Reading nanobody mutations against cytochrome c(L)

A lone arginine, carried on a loop, stands out among the acidic, polar and hydrophobic residues of this site on the periplasmic cytochrome c(L) of Pseudomonadota. Every structure and binding effect described here comes from prediction, not from a laboratory test.

Target: MKNTPRTAGVLSLAVLSLAAAAAQAQITFRNVTDGSALDMANAREEGRDTPGVKQFLETGKNPYNSKPACLKQGEDLMLTACSACHGHYAEGKIGPSLTDDYWTYPEGKTDEGLFSIIFGGARAQMGPQYLSLTLDEMLQVMAWVRHIYHGPVEAADWMTDEERKVYKPWSPDQKLEVPDGAVCAP

Starting nanobody: QVQLQESGGGLVQAGSSLRLACAATGSISGILRIGWYRQAPGKQRGMVAIITAPSIIYYADSVKGRFTISRDNAKNTVYLQMNSLKPEDTATYYCHAEKINFDGAKLGVSEYWGQGTQVTVSS

The two are predicted to dock like this:
């Protein structure tokens, strides 16, 4: 009778992966008229979980800026949803211009602030747009508004230093080139 | 005003396909989004699929990969192709449109609903 020796168990060192689930600090967006916190739970259910929206809610920086497919979708949204009050090129009509260095609400000079104006509304005829546009669509129309900006670079607080170096004021004769098959993403 | 007319509902067996159509007529300029909602008895009406003015498409998670929304702008008609139907898809399906309106003083959104078409999926 041959007894096979069973090797005594190897000590399994459980590697404690300290997943530092750091609670991500969420930006609090505020109504530009009264300073109250805007509640992202009021947003439309669709279009709130895209990678672009997730990055924006964490950083306050619109990742769709300068992305050709996002700009094209934003143009179409601008023409459908915004141009009756702001004009075809956001030049101003009943509502203010969005493409020069004057802002009725100075918060509009940052992407956080422009989003807060669109989401939460402003005084008078600019009601909150959280019922009309998804979060993803807001970022798209914001990117288009930034693309057609033609004011001084010094007033463009949303731009990175690299964007400022290559900035040229937009004009209507510029044509947007969208690569075939491009998708609006960060 | 906008009028929405659905067609294409019916009774089918599980695993079958149906194609719904929604024809939009009237003052249809300024439609921001159009699509489909459904309501089963005793449940809240819920989004199924939406196509927007720039042709961005949203689906409910329960129908992704099985349902496809499309639009024919020449006919002002939106289609819902429903494949691999399940008993859980049994509902009244409503066409829904949101239109931007401006009355010279205030910008708003008007909603329009079709009368609904029944889809019944038997096991």
């Amino acid at each position: 009778m041959k007894n096979t020796p069973r090797t005594a168990g190897v000590l399994s060192l459980a590697v404690l992966s300290l997943a530092a689930a750091a609670a991500q600090a969420q930006i609090t967006f505020r109504n530009v008229t009264d300073g109250s916190a805007l509640d992202m739970a009021n947003a439309r259910e669709e279009g709130r979980d895209t990678p672009g929206v997730k990055q924006f809610l964490e950083t306050g920086k619109n990742p769709y800026n300068s992305k050709p497919a996002c700009l094209k979708q934003g143009e179409d949204l601008m023409l459908t949803a915004c141009s009756a009050c702001h004009g075809h090129y956001a030049e101003g009509k009943i509502g203010p211009s969005l493409t020069d260095d004057y802002w009725t609400y100075p918060e509009g000079k940052t992407d956080e602030g422009l989003f807060s104006i669109i989401f939460g509304g402003a005084r008078a005829q600019m009601g909150p747009q959280y019922l009309s546009l998804t979060l993803d669509e807001m970022l798209q129309v914001m990117a288009w508004v930034r693309h057609i900006y033609h004011g001084p670079v010094e007033a463009a607080d949303w731009m990175t230093d690299e964007e400022r170096k290559v900035y040229k004021p937009w004009s209507p004769d510029q044509k947007l080139e969208v690569p075939d098959g491009a998708v609006c993403a960060p | 005003q906008v009028q929405l007319q659905e067609s294409g509902g019916g009774l089918v067996q599980a695993g079958s396909s149906l194609r719904l159509a929604c024809a939009a007529t009237g003052s249809i300029s300024g439609i921001l989004r159009i699509g489909w909602y459904r309501q089963a008895p005793g449940k809240q009406r819920g989004m199924v699929a939406i196509i927007t003015a720039p042709s961005i498409i949203y689906y409910a998670d329960s129908v992704k990969g099985r349902f496809t929304i499309s639009r024919d702008n020449a006919k002002n008609t939106v289609y819902l192709q429903m494949n691999s139907l399940k008993p859980e898809d049994t509902a009244t399906y409503y066409c829904h449109a949101e239109k931007i309106n401006f009355d010279g003083a205030k910008l708003g959104v008007s909603e329009y609903w079709g009368q609904g078409t029944q889809v019944t999926v038997s096991s």

Numbering runs sequentially along each chain, without an antibody numbering scheme. Mutations are always in the binder, and each mutant is built from and compared with the reference, the best design so far. The first reference is the starting nanobody, which cannot be placed confidently on the target.

Problem. Would the L32P, P54L, Y58W mutant outcompete the reference?

Solution. No, it is predicted to lose. The mutations put a rigid proline in CDR1 and larger side chains in CDR2. Neither design docks convincingly, so contacts cannot explain the difference.

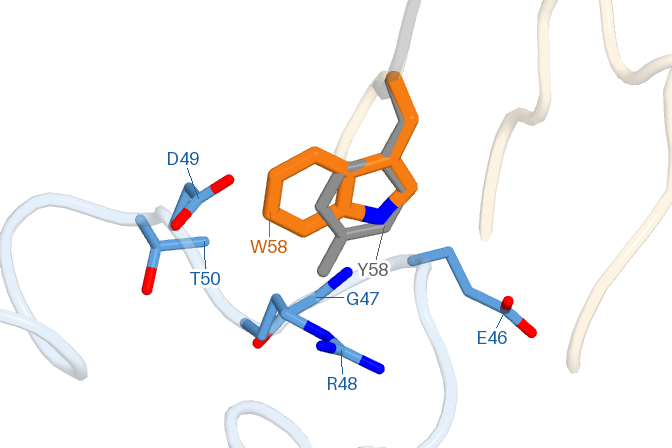
Y58W near target E46, G47 and D49, with the old binder laid onto the new pose; in close-ups, old side chains are gray, new ones orange and target residues blue. Only one of the repeated predictions is pictured each time, with dashes for its possible hydrogen bonds; the text counts only contacts that most of the models share.

Problem. Summarise the binding consequence of G30E, P54V and Y58Q.

Solution. Reduced binding is predicted. CDR1 gains an acid, while CDR2 trades two rings for valine and glutamine. Again there is no reliable pose to interpret.

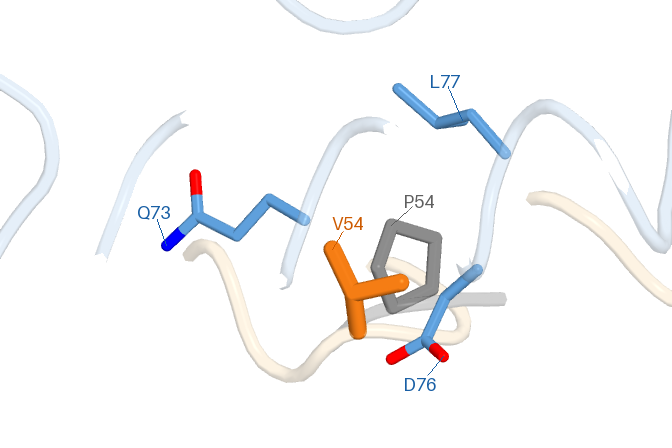
P54V with target Q73, D76 and L77.

Problem. Might the A53Y mutant be expected to bind more poorly?

Solution. No; it should bind far better, and it becomes the reference. A definite pose emerges, with Y53 of CDR2 resting against target D76. The larger side chain may help seat the loop on that helix, though one contact hardly explains so large a gain.

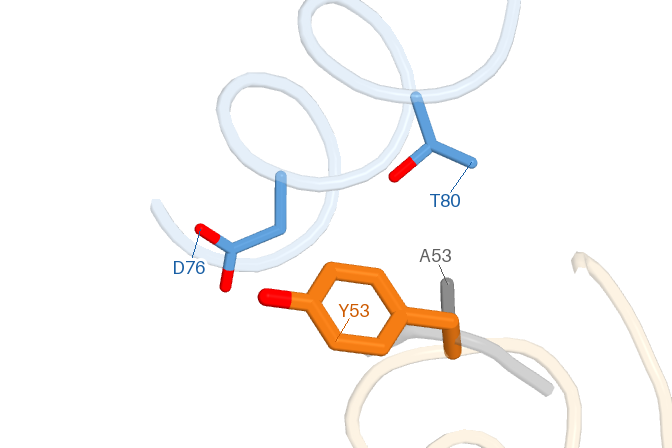
A53Y with target D76 and T80.

Problem. Would the Y53F, I56M, Y58F mutant outcompete the reference?

Solution. No, it is predicted to lose heavily, and its pose is uncertain. In the reference, Y53 lies on target D76, I56 on target Q73 and L77, and Y58 hydrogen-bonds to target T134 and E137. Phenylalanine lacks the hydroxyl for such bonds, a plausible cost, but the three CDR2 mutations cannot be separated.

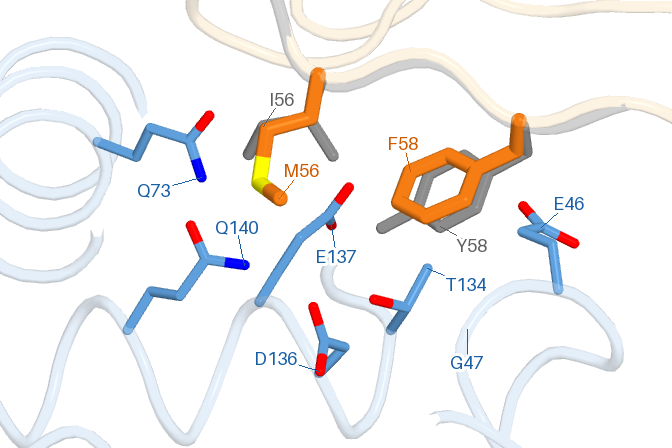
Y58F and I56M near target Q73, T134 and E137, with the mutant laid onto the reference pose.

Problem. Summarise the binding consequence of T52V and P54R.

Solution. Binding is predicted to weaken. In CDR2, T52 hydrogen-bonds to target E137, whereas valine, similar in shape but without a hydroxyl, only grazes target L77 and E137. P54 packs against target D76, which R54 scarcely reaches despite its opposite charge. Either loss could matter.

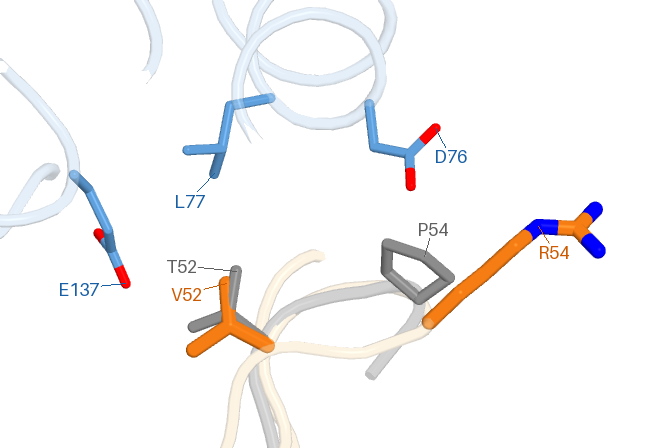
T52V and P54R with target D76, L77 and E137, with the old binder laid onto the new pose.

Problem. Might the L32F, Y53G, L107R mutant be expected to bind more poorly?

Solution. No; it should bind better, and all three mutations carry forward. In CDR1, L32 meets only target T80, while F32 covers L77, T80, A81 and L133, a largely hydrophobic patch suited to a ring. In CDR3, L107 merely brushes target A81, while R107 hydrogen-bonds to its backbone and to target Q129 and S132.

G53 gives up the contact with target D76, and binder Y58 stops packing on target E46 and T134. The gains probably outweigh these losses, though no single mutation can be credited.

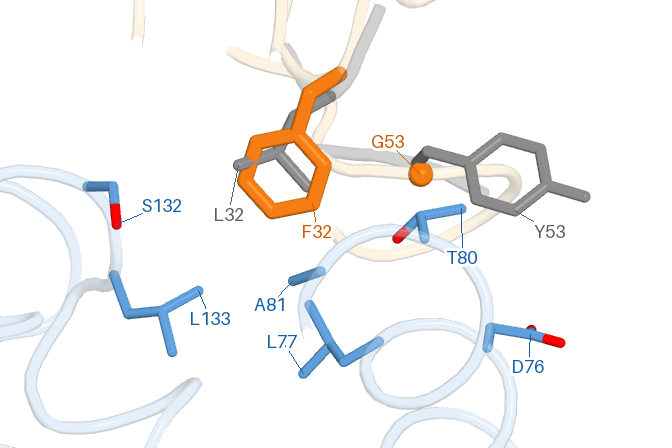
L32F and Y53G with target D76, L77, T80, A81 and L133.

Problem. Would the F32G, R33F, I56W mutant outcompete the reference?

Solution. No, it is predicted to fall far behind, with no dependable pose. Glycine removes the ring from the hydrophobic patch. Phenylalanine cannot reproduce the salt bridge from CDR1's R33 to target E137, and tryptophan may crowd the place where I56 meets target Q73, L77 and E137. Any of these could be responsible.

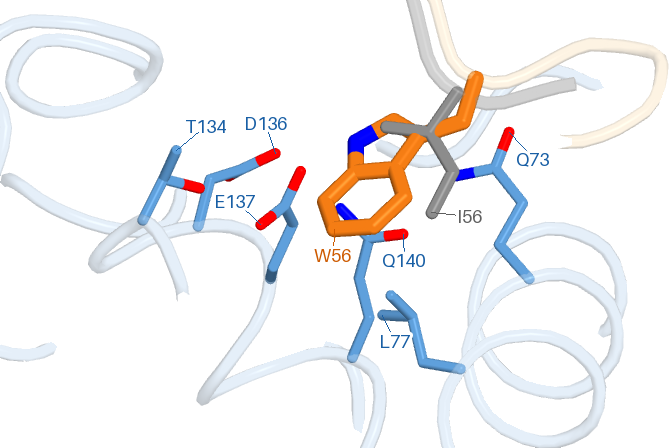
I56W near target Q73, L77 and E137, with the mutant laid onto the reference pose.

Problem. Summarise the binding consequence of I50H.

Solution. Predicted binding is essentially unaltered, so the reference stays. I50 in CDR2 packs against target E46, and histidine does so too while adding a hydrogen bond. However, binder Y37 loses its own bond to E46, so the changes may cancel.

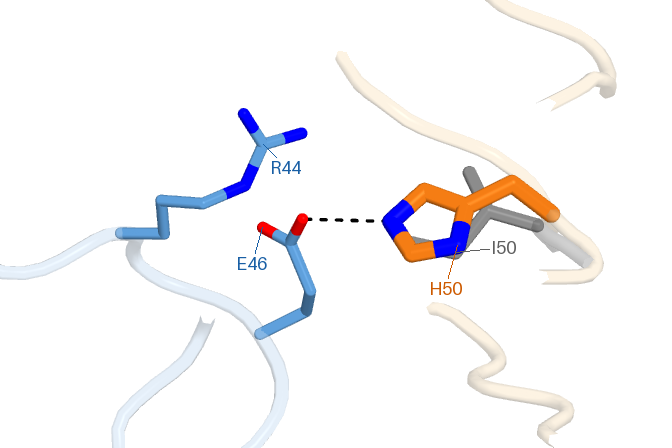
I50H with target R44 and E46.

Problem. Might the R33L mutant be expected to bind more poorly?

Solution. Yes, much poorer binding is expected, and the pose becomes unreliable. R33 forms a salt bridge with target E137 and a hydrogen bond to the backbone of target S132, and leucine can make neither. These bonds appear to be worth more than any repulsion from nearby target R44.

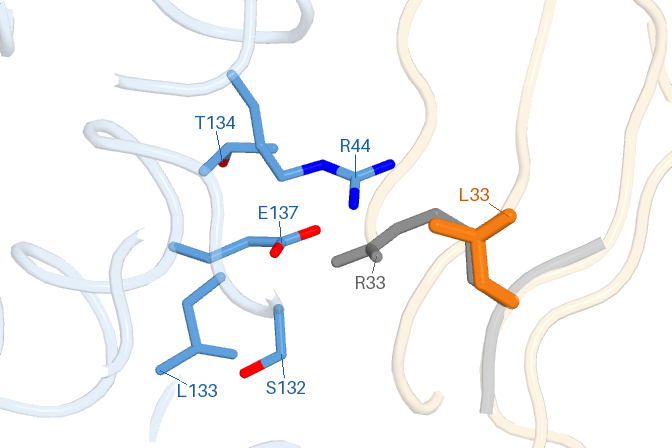
R33L near target R44, S132 and E137, with the mutant laid onto the reference pose.

Problem. Would the T52V, P54R mutant outcompete the present reference?

Solution. Yes, it is predicted to win, and both mutations carry forward. V52 again sacrifices the hydrogen bond to target E137, but this time the pose shifts. Where P54 only packs on target D76, R54 packs on D76 and T80 and makes a backbone hydrogen bond with D76. Binder S55 also gains hydrogen bonds to D76, while binder Y37, M47 and I50 leave target E46.

The same pair fared worse before F32, G53 and R107 were present. Perhaps glycine at 53 lets CDR2 settle against the helix, but that is an inference.

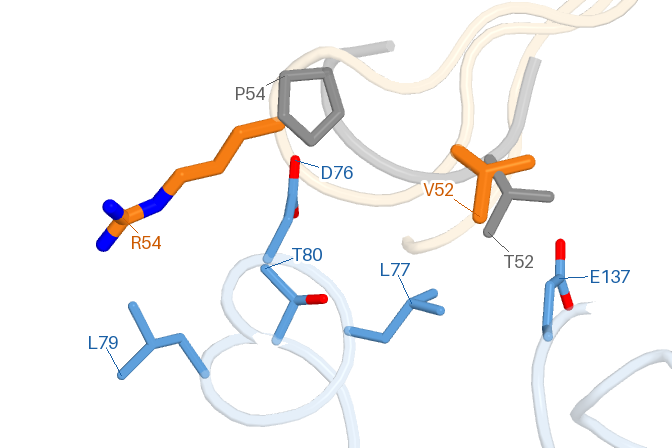
P54R and T52V with target D76, L77, T80 and E137.

Problem. Summarise the binding consequence of F102M and R107K.

Solution. Binding is predicted to be about the same, and the reference stays. In CDR3, M102 loses the contact F102 makes with target A84. K107 keeps arginine's hydrogen bonds to target Q129 and the A81 backbone. This suggests that either long, basic donor serves, and that the A84 contact is minor.

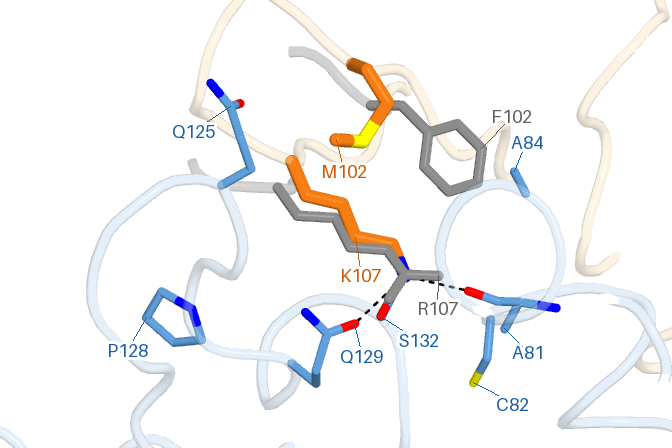
R107K and F102M with target A81, A84 and Q129.

Problem. Might the G53A, R107L mutant be expected to bind more poorly?

Solution. Yes, poorer binding is expected. A53 packs against target D76 and T80, which glycine only skims, but L107 loses the hydrogen bonds to target A81 and Q129. Binder Y58 also stops packing on target E137. The missing donor at 107 is a likely cause, although alanine may contribute.

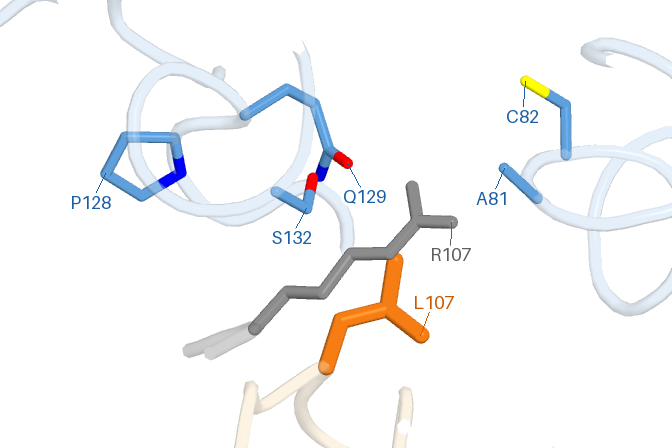
R107L with target A81, Q129 and S132.

Problem. Would the S55D, V109I mutant outcompete the reference?

Solution. No, it is predicted to lose by a wide margin. S55 in CDR2 hydrogen-bonds to target D76, whereas D55 makes only glancing contact with target K72 and D76. In CDR3, I109 packs on target S132 as valine does, although binder I100 loses its contact there. Placing one acid beside another, at the cost of hydrogen bonds, is the likelier problem.

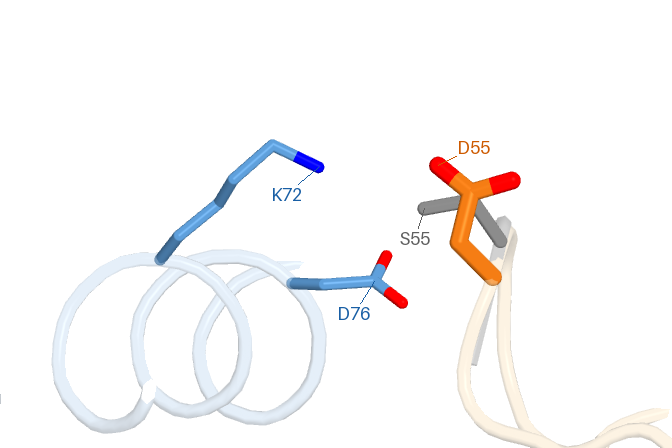
S55D with target K72 and D76.

Problem. Summarise the binding consequence of R33T.

Solution. Sharply reduced binding is predicted, with no trustworthy pose. Threonine is polar, but short and uncharged, so it cannot replace the salt bridge to target E137 and probably cannot reach the target S132 backbone. Together with R33L, this points to a need for length and positive charge.

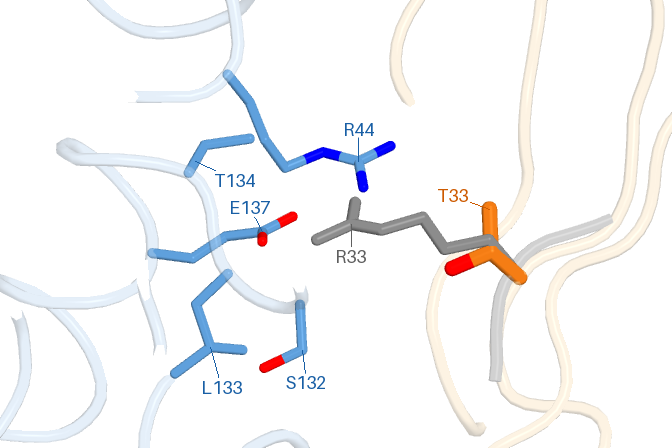
R33T near target R44, S132 and E137, with the mutant laid onto the reference pose.

Problem. Might the I56L, E98G mutant be expected to bind more poorly?

Solution. Yes, far poorer binding is expected, and the placement is no longer confident. I56 fits against target Q73, D76 and L77, and leucine's different branching may disturb that fit. Glycine removes the salt bridge between CDR3's E98 and target R44. The lost charge pair is a plausible cause, but neither mutation is tested alone.

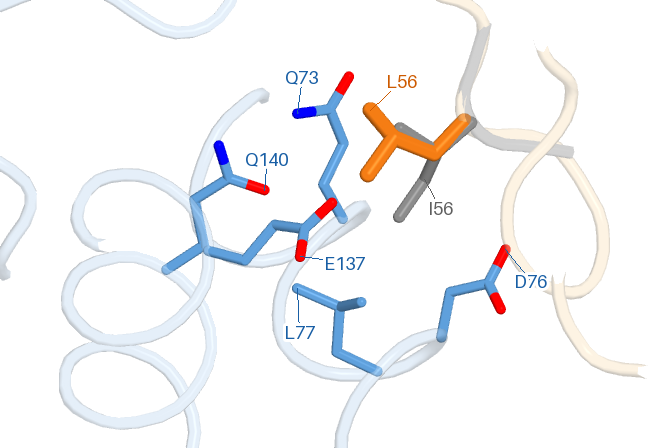
I56L near target Q73, D76 and L77, with the mutant laid onto the reference pose.

The best design overall carries L32F, T52V, A53G, P54R and L107R. It has a confidently modelled interface and is predicted to bind far better than the starting nanobody.

Final nanobody: QVQLQESGGGLVQAGSSLRLACAATGSISGIFRIGWYRQAPGKQRGMVAIIVGRSIIYYADSVKGRFTISRDNAKNTVYLQMNSLKPEDTATYYCHAEKINFDGAKRGVSEYWGQGTQVTVSS

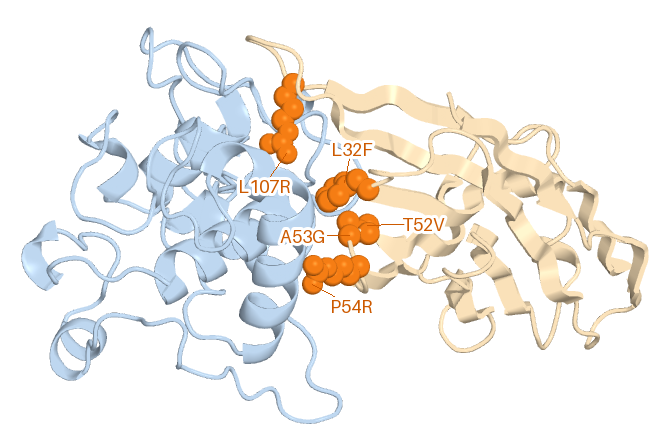
The whole final complex, with the target pale blue, the binder pale orange and side chains that differ from the start as orange spheres.

For this target, the predictions most clearly favor arginine at binder position 33, linking target E137 and the S132 backbone. They also favor a ring at 32 over the target patch of L77, T80, A81 and L133, and arginine or lysine at 107 donating hydrogen bonds to target A81 and Q129. Along the target helix bearing D76, the preferred CDR2 combines V52 and G53 with R54, a small hydrogen-bonding S55 and a branched hydrophobic I56. Binder Y58 offers a hydroxyl to target E137, and binder E98 pairs with target R44. Most of these preferences rest on combined mutations, while positions 50 and 102 appear more forgiving.

The predictions argue against leucine or threonine at 33 and, less directly, against an acid at 55 or removing the polar groups at 58, 98 and 107. They also show that the value of V52 and R54 depends on the rest of the binder.